The target is a translation elongation factor-like protein from a Candidatus Heimdallarchaeota archaeon.

Target sequence: MLAEEKVGEVFKFFAEPSVAAINVSDEIKIGDEIQFLGATTCFKMKVKSMEIEGESVEKVTAGQKVGIKVPERVRPNDEVYRVTE

Starting binder: GPPGPSADELYMKVLRFAIGEWMRRFNAKKAARAAAGEDDDDDDEEIVREVDKDYPRMVKRYKRRYLGEDDQ

Co-folded model of the target and the binder:
Amino acid sequence: MLAEEKVGEVFKFFAEPSVAAINVSDEIKIGDEIQFLGATTCFKMKVKSMEIEGESVEKVTAGQKVGIKVPERVRPNDEVYRVTE
Amino acid sequence: GPPGPSADELYMKVLRFAIGEWMRRFNAKKAARAAAGEDDDDDDEEIVREVDKDYPRMVKRYKRRYLGEDDQ
Repeated sequence: MLAEEKVGEVFKFFAEPSVAAINVSDEIKIGDEIQFLGATTCFKMKVKSMEIEGESVEKVTAGQKVGIKVPERVRPNDEVYRVTE
Repeated sequence: GPPGPSADELYMKVLRFAIGEWMRRFNAKKAARAAAGEDDDDDDEEIVREVDKDYPRMVKRYKRRYLGEDDQ
């Protein structure tokens, strides 16, 4: 099935390191392709690293809060989707 | 000083340490509200504002510790 599934929502962006803090609502793993979507945001990226409280992790699940370095600015309330192609 | 990679990479590590502390404090406040029966995801924006007040100080502290005082 080629459907986008919502996996999270941005709640904070750290501009200098370009890190998005994301409330996770579904599983995200290293290697997934994700898309950030919002009023001023539309881009895809491959998840190469994720951190929880400064510690690298390979997988996150609903209810966790994760930091991901992003290639573009994001804003609070931007949505995050897993791209399933 | 050392060539560009050490300066930029070390500053990025400073920011990662500051983000790590920011996230720990966010999670601690979130847990405290949940324990009090108050938190239901509604107040994340308020917690972000509270922790953000100290974020610049966190960055400055780690910057001084790992970069020495280069940014006086």

All structures and outcomes here are computed predictions, untested by experiment.

Step 1. In the binder's first helix, Y11 lies against target E16 and hydrogen-bonds to it, while R24 lies against target E53 and bonds to its backbone. Is predicted binding gained or reduced with Y11F/R24H?

Result: Reduced, and the binder has no reliable placement. Phenylalanine lacks the hydroxyl and histidine lacks arginine's reach, so either hydrogen bond may be the missing anchor. The starting design stays.

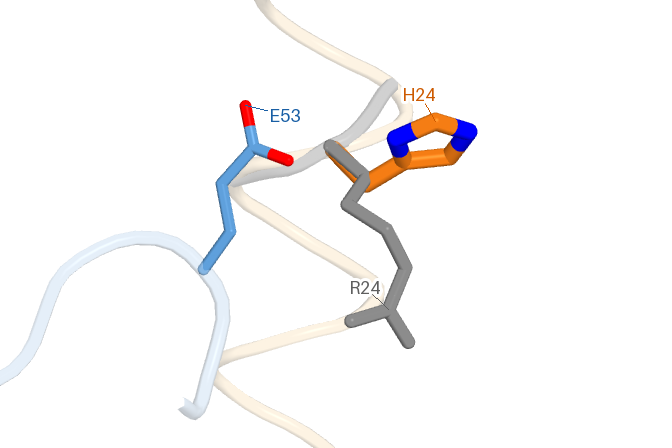
R24H beside target E53, with the old side chain gray, the new one orange and target residues blue. Here and below, any dashes link polar atoms that lie close in one sampled model; some don't hold up in repeat predictions, and the text doesn't count them.

Step 2. Also in the first helix, M12 rests on target P17, and G20 grazes target E53 and G54. If I introduce M12R/G20A, does predicted binding go down?

Result: No, it holds about steady. R12 leaves P17, while A20 settles against E53. A loss and a gain may cancel, and neither mutation is kept.

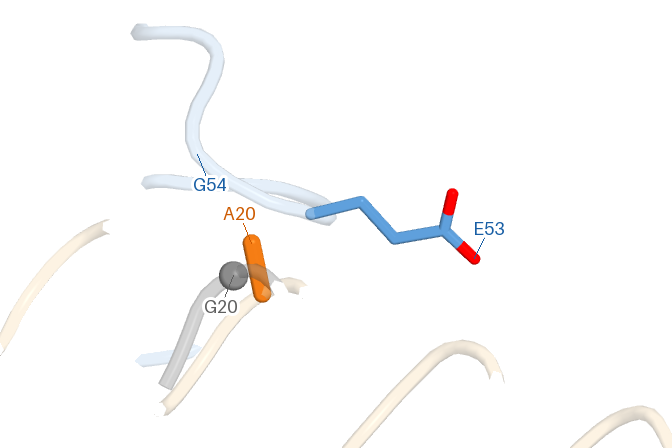
G20A beside target E53 and G54.

Step 3. A7, in the first helix, makes no lasting target contact, and D44, in the second, brushes target N23. Is the target predicted to be held more firmly with A7E/D44T?

Result: Yes, more firmly. E7 stays clear of the target, but T44 meets target F11. Threonine's methyl plausibly suits that ring better than a carboxylate, though E7 could help indirectly. Both mutations are carried forward.

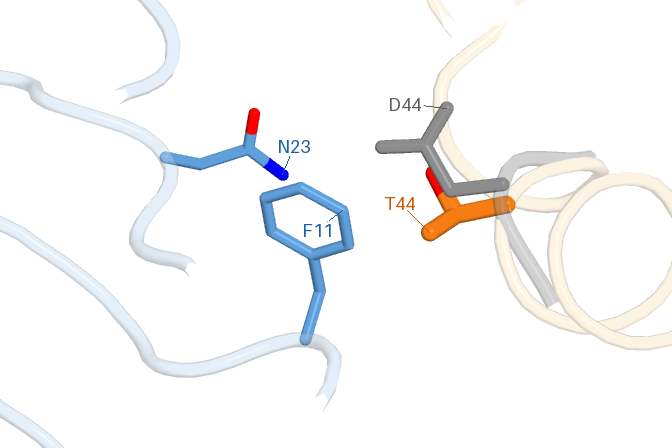
D44T with target F11 and N23.

Step 4. Binder I19 covers target F14, P17 and V19, while G20 skims target E53 and G54. State whether I19V/G20A is favourable or unfavourable for predicted binding.

Result: Favourable. Binder V19 keeps only F14, and A20 still makes just glancing contact. Added packing cannot explain this; alanine may steady the helix, or valine may ease the fit. Both join the best design so far.

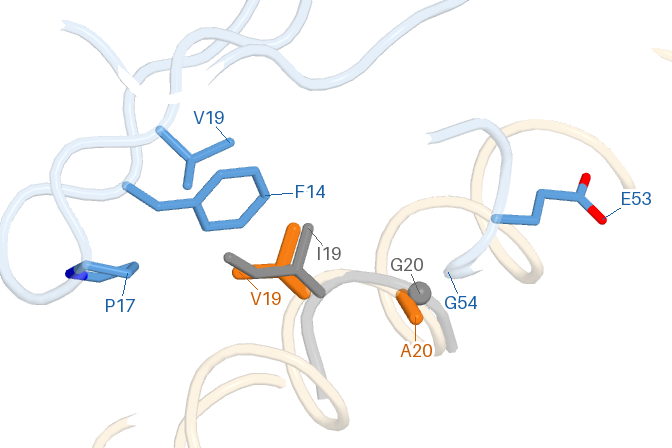
I19V/G20A with target F14, P17, V19, E53 and G54.

Step 5. R24 contacts target E53, and Y55, in the second helix, leans on target F14. Is predicted binding gained or reduced with R24L/Y55E?

Result: Greatly reduced, with no dependable bound arrangement. Leucine removes a positive charge beside an acid, and glutamate puts a negative one beside an aromatic ring. Either could be costly, and both are dropped.

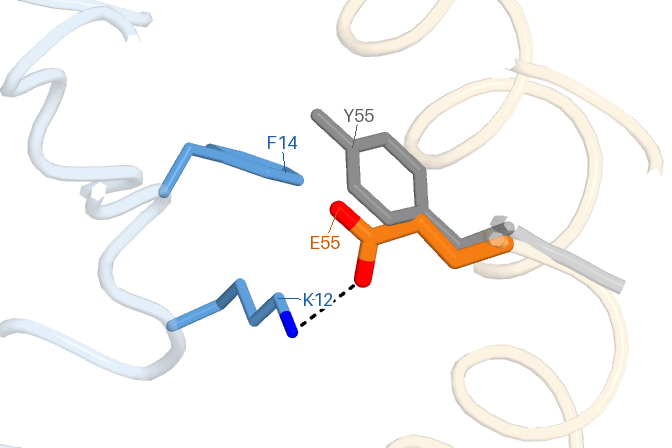
Y55E with target K12 and F14.

Step 6. P2 and E69 sit in loops near the binder's ends, without steady target contact. If I introduce P2L/E69I, does predicted binding go down?

Result: Yes, it drops. Neither new side chain engages the target, so the contacts offer no explanation. The pair is discarded.

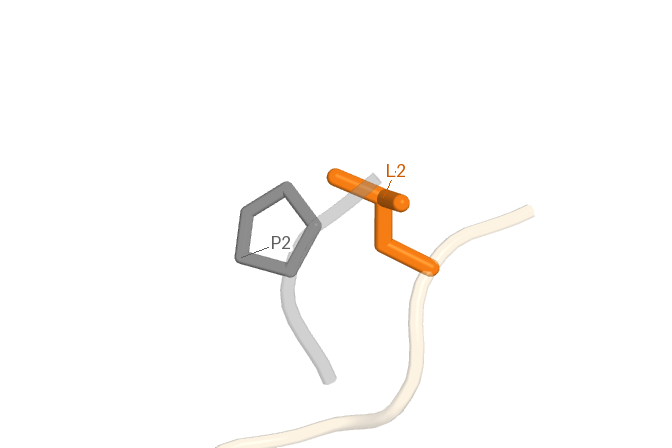
P2L, with the old binder laid onto the new pose and no target residue close enough to draw.

Step 7. Binder loop residues P3 and E38 also lack lasting target contact. Does P3D/E38K leave the target more firmly bound, by prediction, than the best design so far does?

Result: Yes, more firmly. D3 and K38 remain off the interface, so any effect is presumably indirect. Both are carried forward.

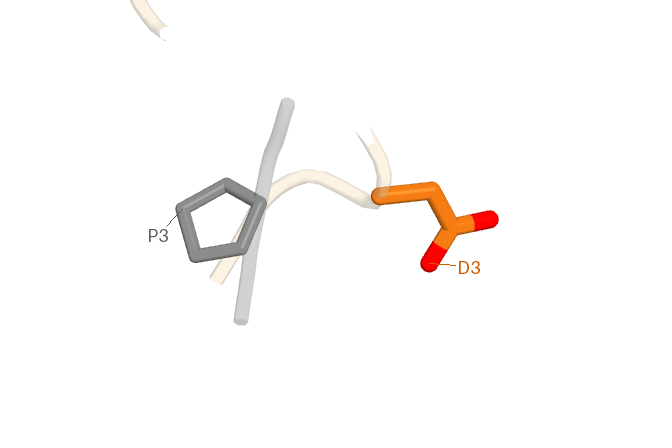
P3D, with no target residue near enough to show.

Step 8. Y11 hydrogen-bonds to target E16, and N27, in the first helix, does the same with target E53. State whether Y11W/N27A is expected to be favourable or unfavourable for binding.

Result: Unfavourable. W11 and A27 only brush those glutamates, and both hydrogen bonds disappear. Tryptophan's donor is probably misplaced, and alanine's side chain has none. Neither is kept.

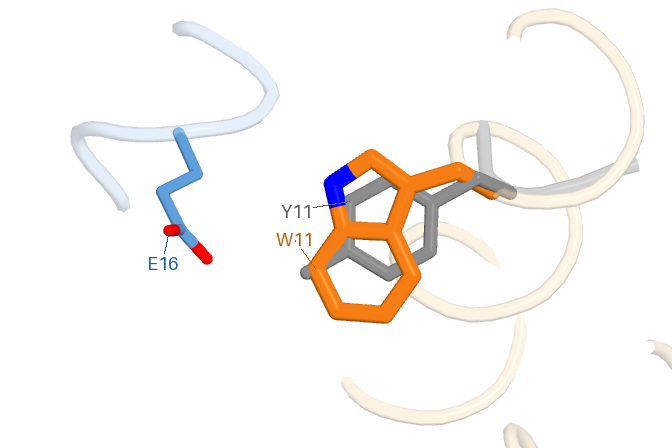
Y11W beside target E16.

Step 9. In the first helix, L15 sits against target E16 and P17, and F26 against target F11 and K65. Is predicted binding gained or reduced with L15K/F26I?

Result: Sharply reduced, and the binder's position becomes uncertain. Lysine brings charge into a nonpolar contact, while isoleucine lacks phenylalanine's broad ring. Either may disrupt the packing, and the pair is rejected.

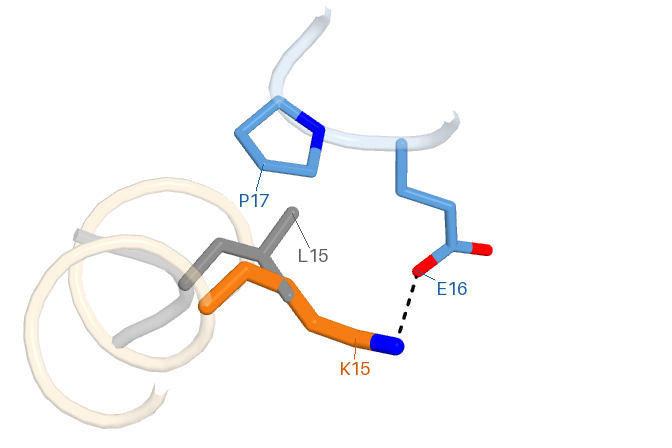
L15K with target E16 and P17.

Step 10. M12 touches target P17, and binder V19 touches target F14. If I introduce M12E/V19I, does predicted binding go down?

Result: Yes, it drops. I19 regains target P17 and V19, but E12 loses contact. Glutamate probably suits proline's nonpolar ring poorly, though isoleucine may share the blame. Both are set aside.

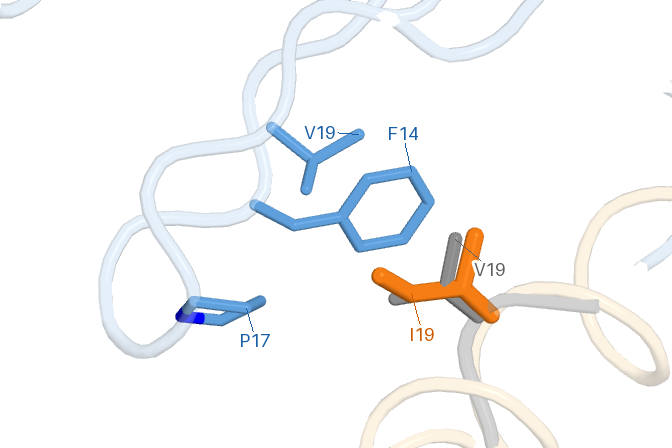
V19I with target F14, P17 and V19.

Step 11. Y11 bonds to target E16, and in the best design so far A20 nestles against target E53. Would Y11T/A20Y be expected to hold the target more firmly?

Result: No, far less firmly, and no trustworthy complex emerges. Threonine's hydroxyl is probably too close to the backbone to reach E16, and tyrosine may crowd the E53 loop. Neither is adopted.

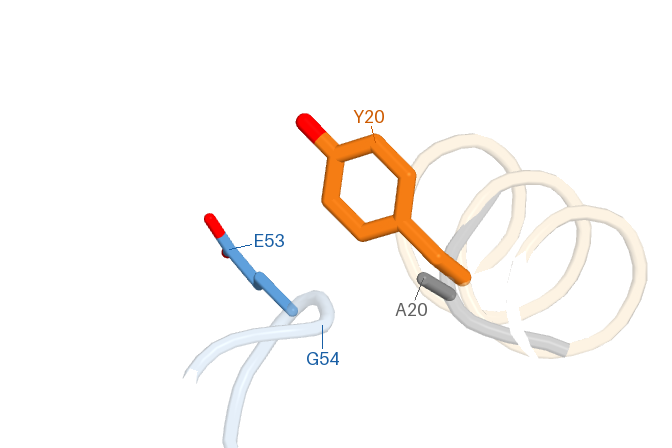
A20Y beside target E53 and G54.

Step 12. W22, in the first helix, spans target F11, K12 and F14, whereas R61, in the second, has no steady target partner. State whether W22Y/R61E is favourable or unfavourable for predicted binding.

Result: Unfavourable. Y22 retains K12 and F14 but loses F11, and E61 stays off the target. The smaller ring likely covers too little, although the charge reversal may also matter. Both are dropped.

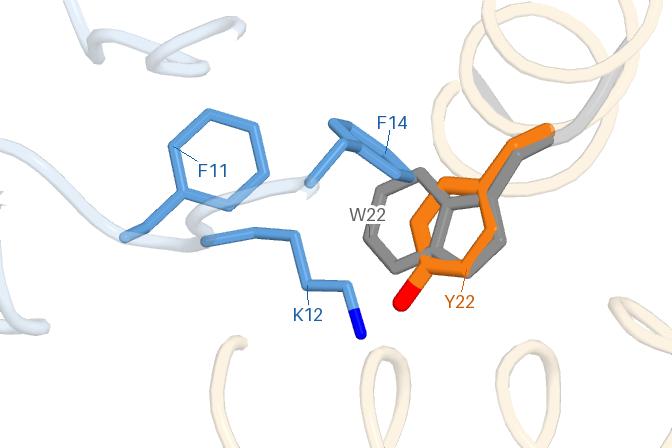
W22Y with target F11, K12 and F14.

Step 13. A20 rests on target E53, and M23, in the same helix, on target F11, A21 and K65. Is predicted binding gained or reduced with A20F/M23F?

Result: Greatly reduced. F20 adds target E51 and G54, and F23 adds target V66 and G67. More contact need not mean a better fit, and these rigid rings may crowd the interface. The pair is discarded.

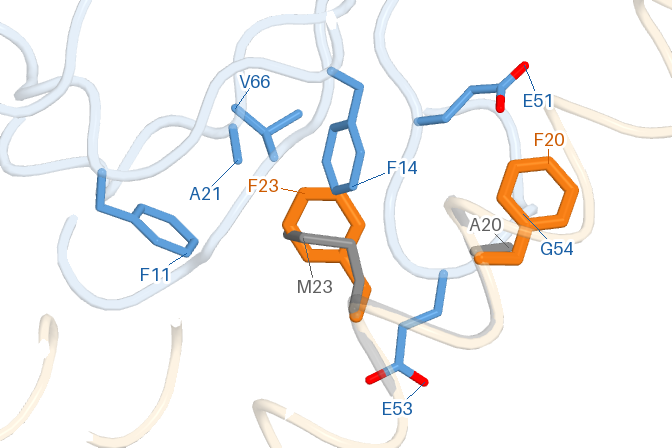
A20F/M23F with target F11, F14, A21, E51, E53, G54 and V66.

Step 14. A20 meets target E53, while V48, in the second helix, grazes target F11 and K12. If I introduce A20N/V48L, does predicted binding go down?

Result: Yes, steeply. N20 touches E53 and G54 and hydrogen-bonds to the G54 backbone. L48 only brushes F11, and binder T44 loses that ring. The larger side chains may shift the helices at a cost the new bond cannot repay. Neither is kept.

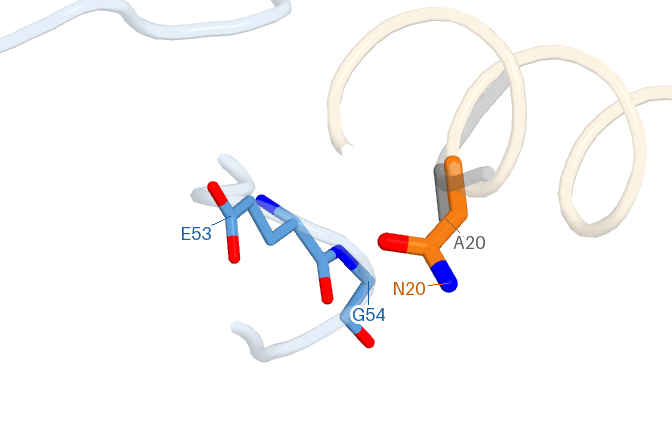
A20N beside target E53 and G54.

Step 15. A20 lies against target E53, and F26 against target F11 and K65. Is a firmer hold on the target predicted with A20Y/F26Y?

Result: No, a much weaker one. Y26 keeps the same partners, and Y20 extends to target G54. Bulk at position 20 is again a suspect, though the added hydroxyl at 26 is not cleared. Both are rejected.

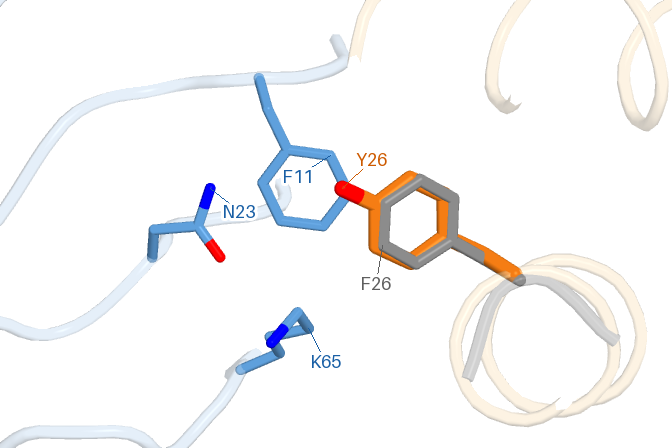
F26Y with target F11, N23 and K65.

Step 16. M12 rests on target P17, and binder V19 on target F14. State whether M12R/V19I is favourable or unfavourable for predicted binding.

Result: Unfavourable, so neither is retained. R12 loses P17, while I19 again reaches target P17 and V19. As in step 10, the cost could come from a charge replacing methionine, from isoleucine's extra bulk, or from both.

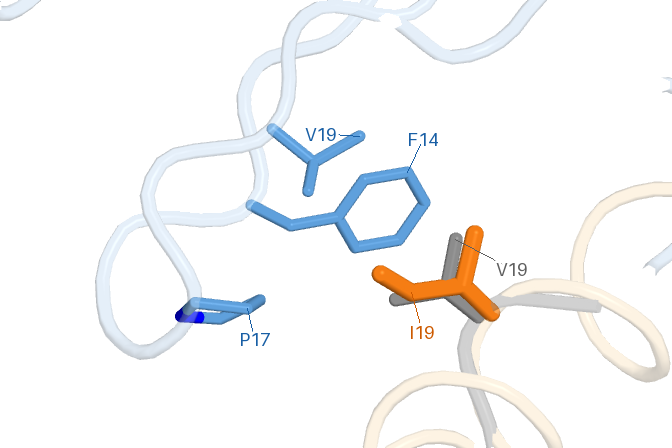
V19I beside target F14, P17 and V19.

Step 17. A20 sits against target E53, to which N27 hydrogen-bonds. Is predicted binding gained or reduced with A20V/N27H?

Result: Strongly reduced. V20 touches target E53 and G54, while H27 loses the target. Even valine may be too large here, but the missing hydrogen bond could also be responsible. Both are dropped.

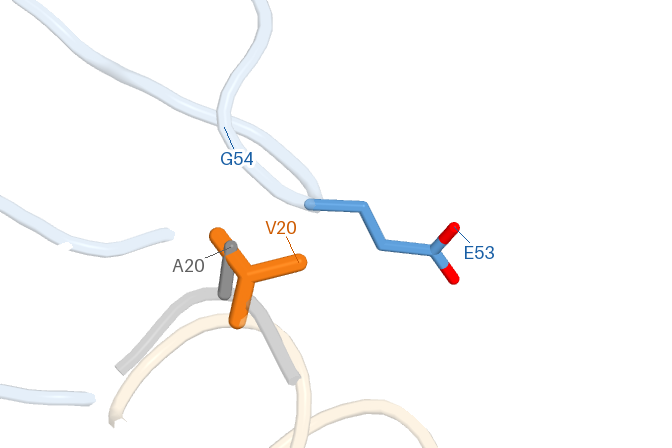
A20V beside target E53 and G54.

The best design overall comes from step 7 and carries P3D/A7E/I19V/G20A/E38K/D44T. It is predicted to bind far better than the start, with a confidently modelled interface.

Final binder: GPDGPSEDELYMKVLRFAVAEWMRRFNAKKAARAAAGKDDDDDTEEIVREVDKDYPRMVKRYKRRYLGEDDQ

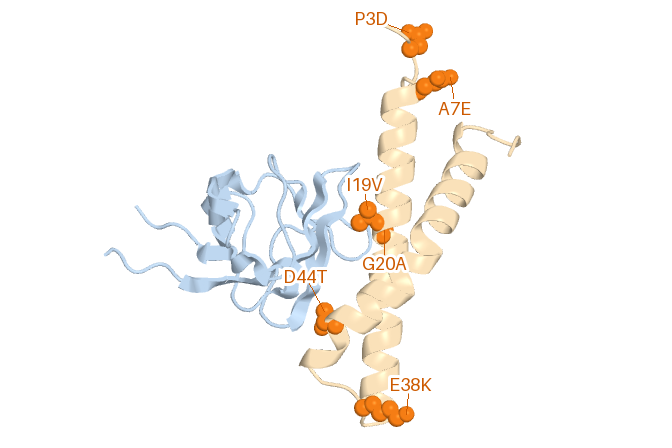
The final complex, with the target pale blue, the binder pale orange and side chains that differ from the start as orange spheres.

Mutations always come in pairs here, so preferences at single positions are inferences. The predictions favour nonpolar cover for the target's strand residues F11 and F14. Binder W22 spans both, flexible M23, aromatic F26 and T44 meet F11, and compact V19 and aromatic Y55 meet F14. Uncharged L15 and M12 cover target P17.

Around this core, they favour polar partners for the target's charges: binder Y11 and N27 hydrogen-bonding to target E16 and E53, binder R16 and D52 forming salt bridges with target E51 and K12, and binder R24 lying against E53.

At binder position 20 they favour alanine, since every design with something larger there fares far worse. They also argue against charges at binder positions 12, 15 and 55, a smaller ring at 22, a rigid ring at 23, and giving up the hydrogen bonds at 11 and 27.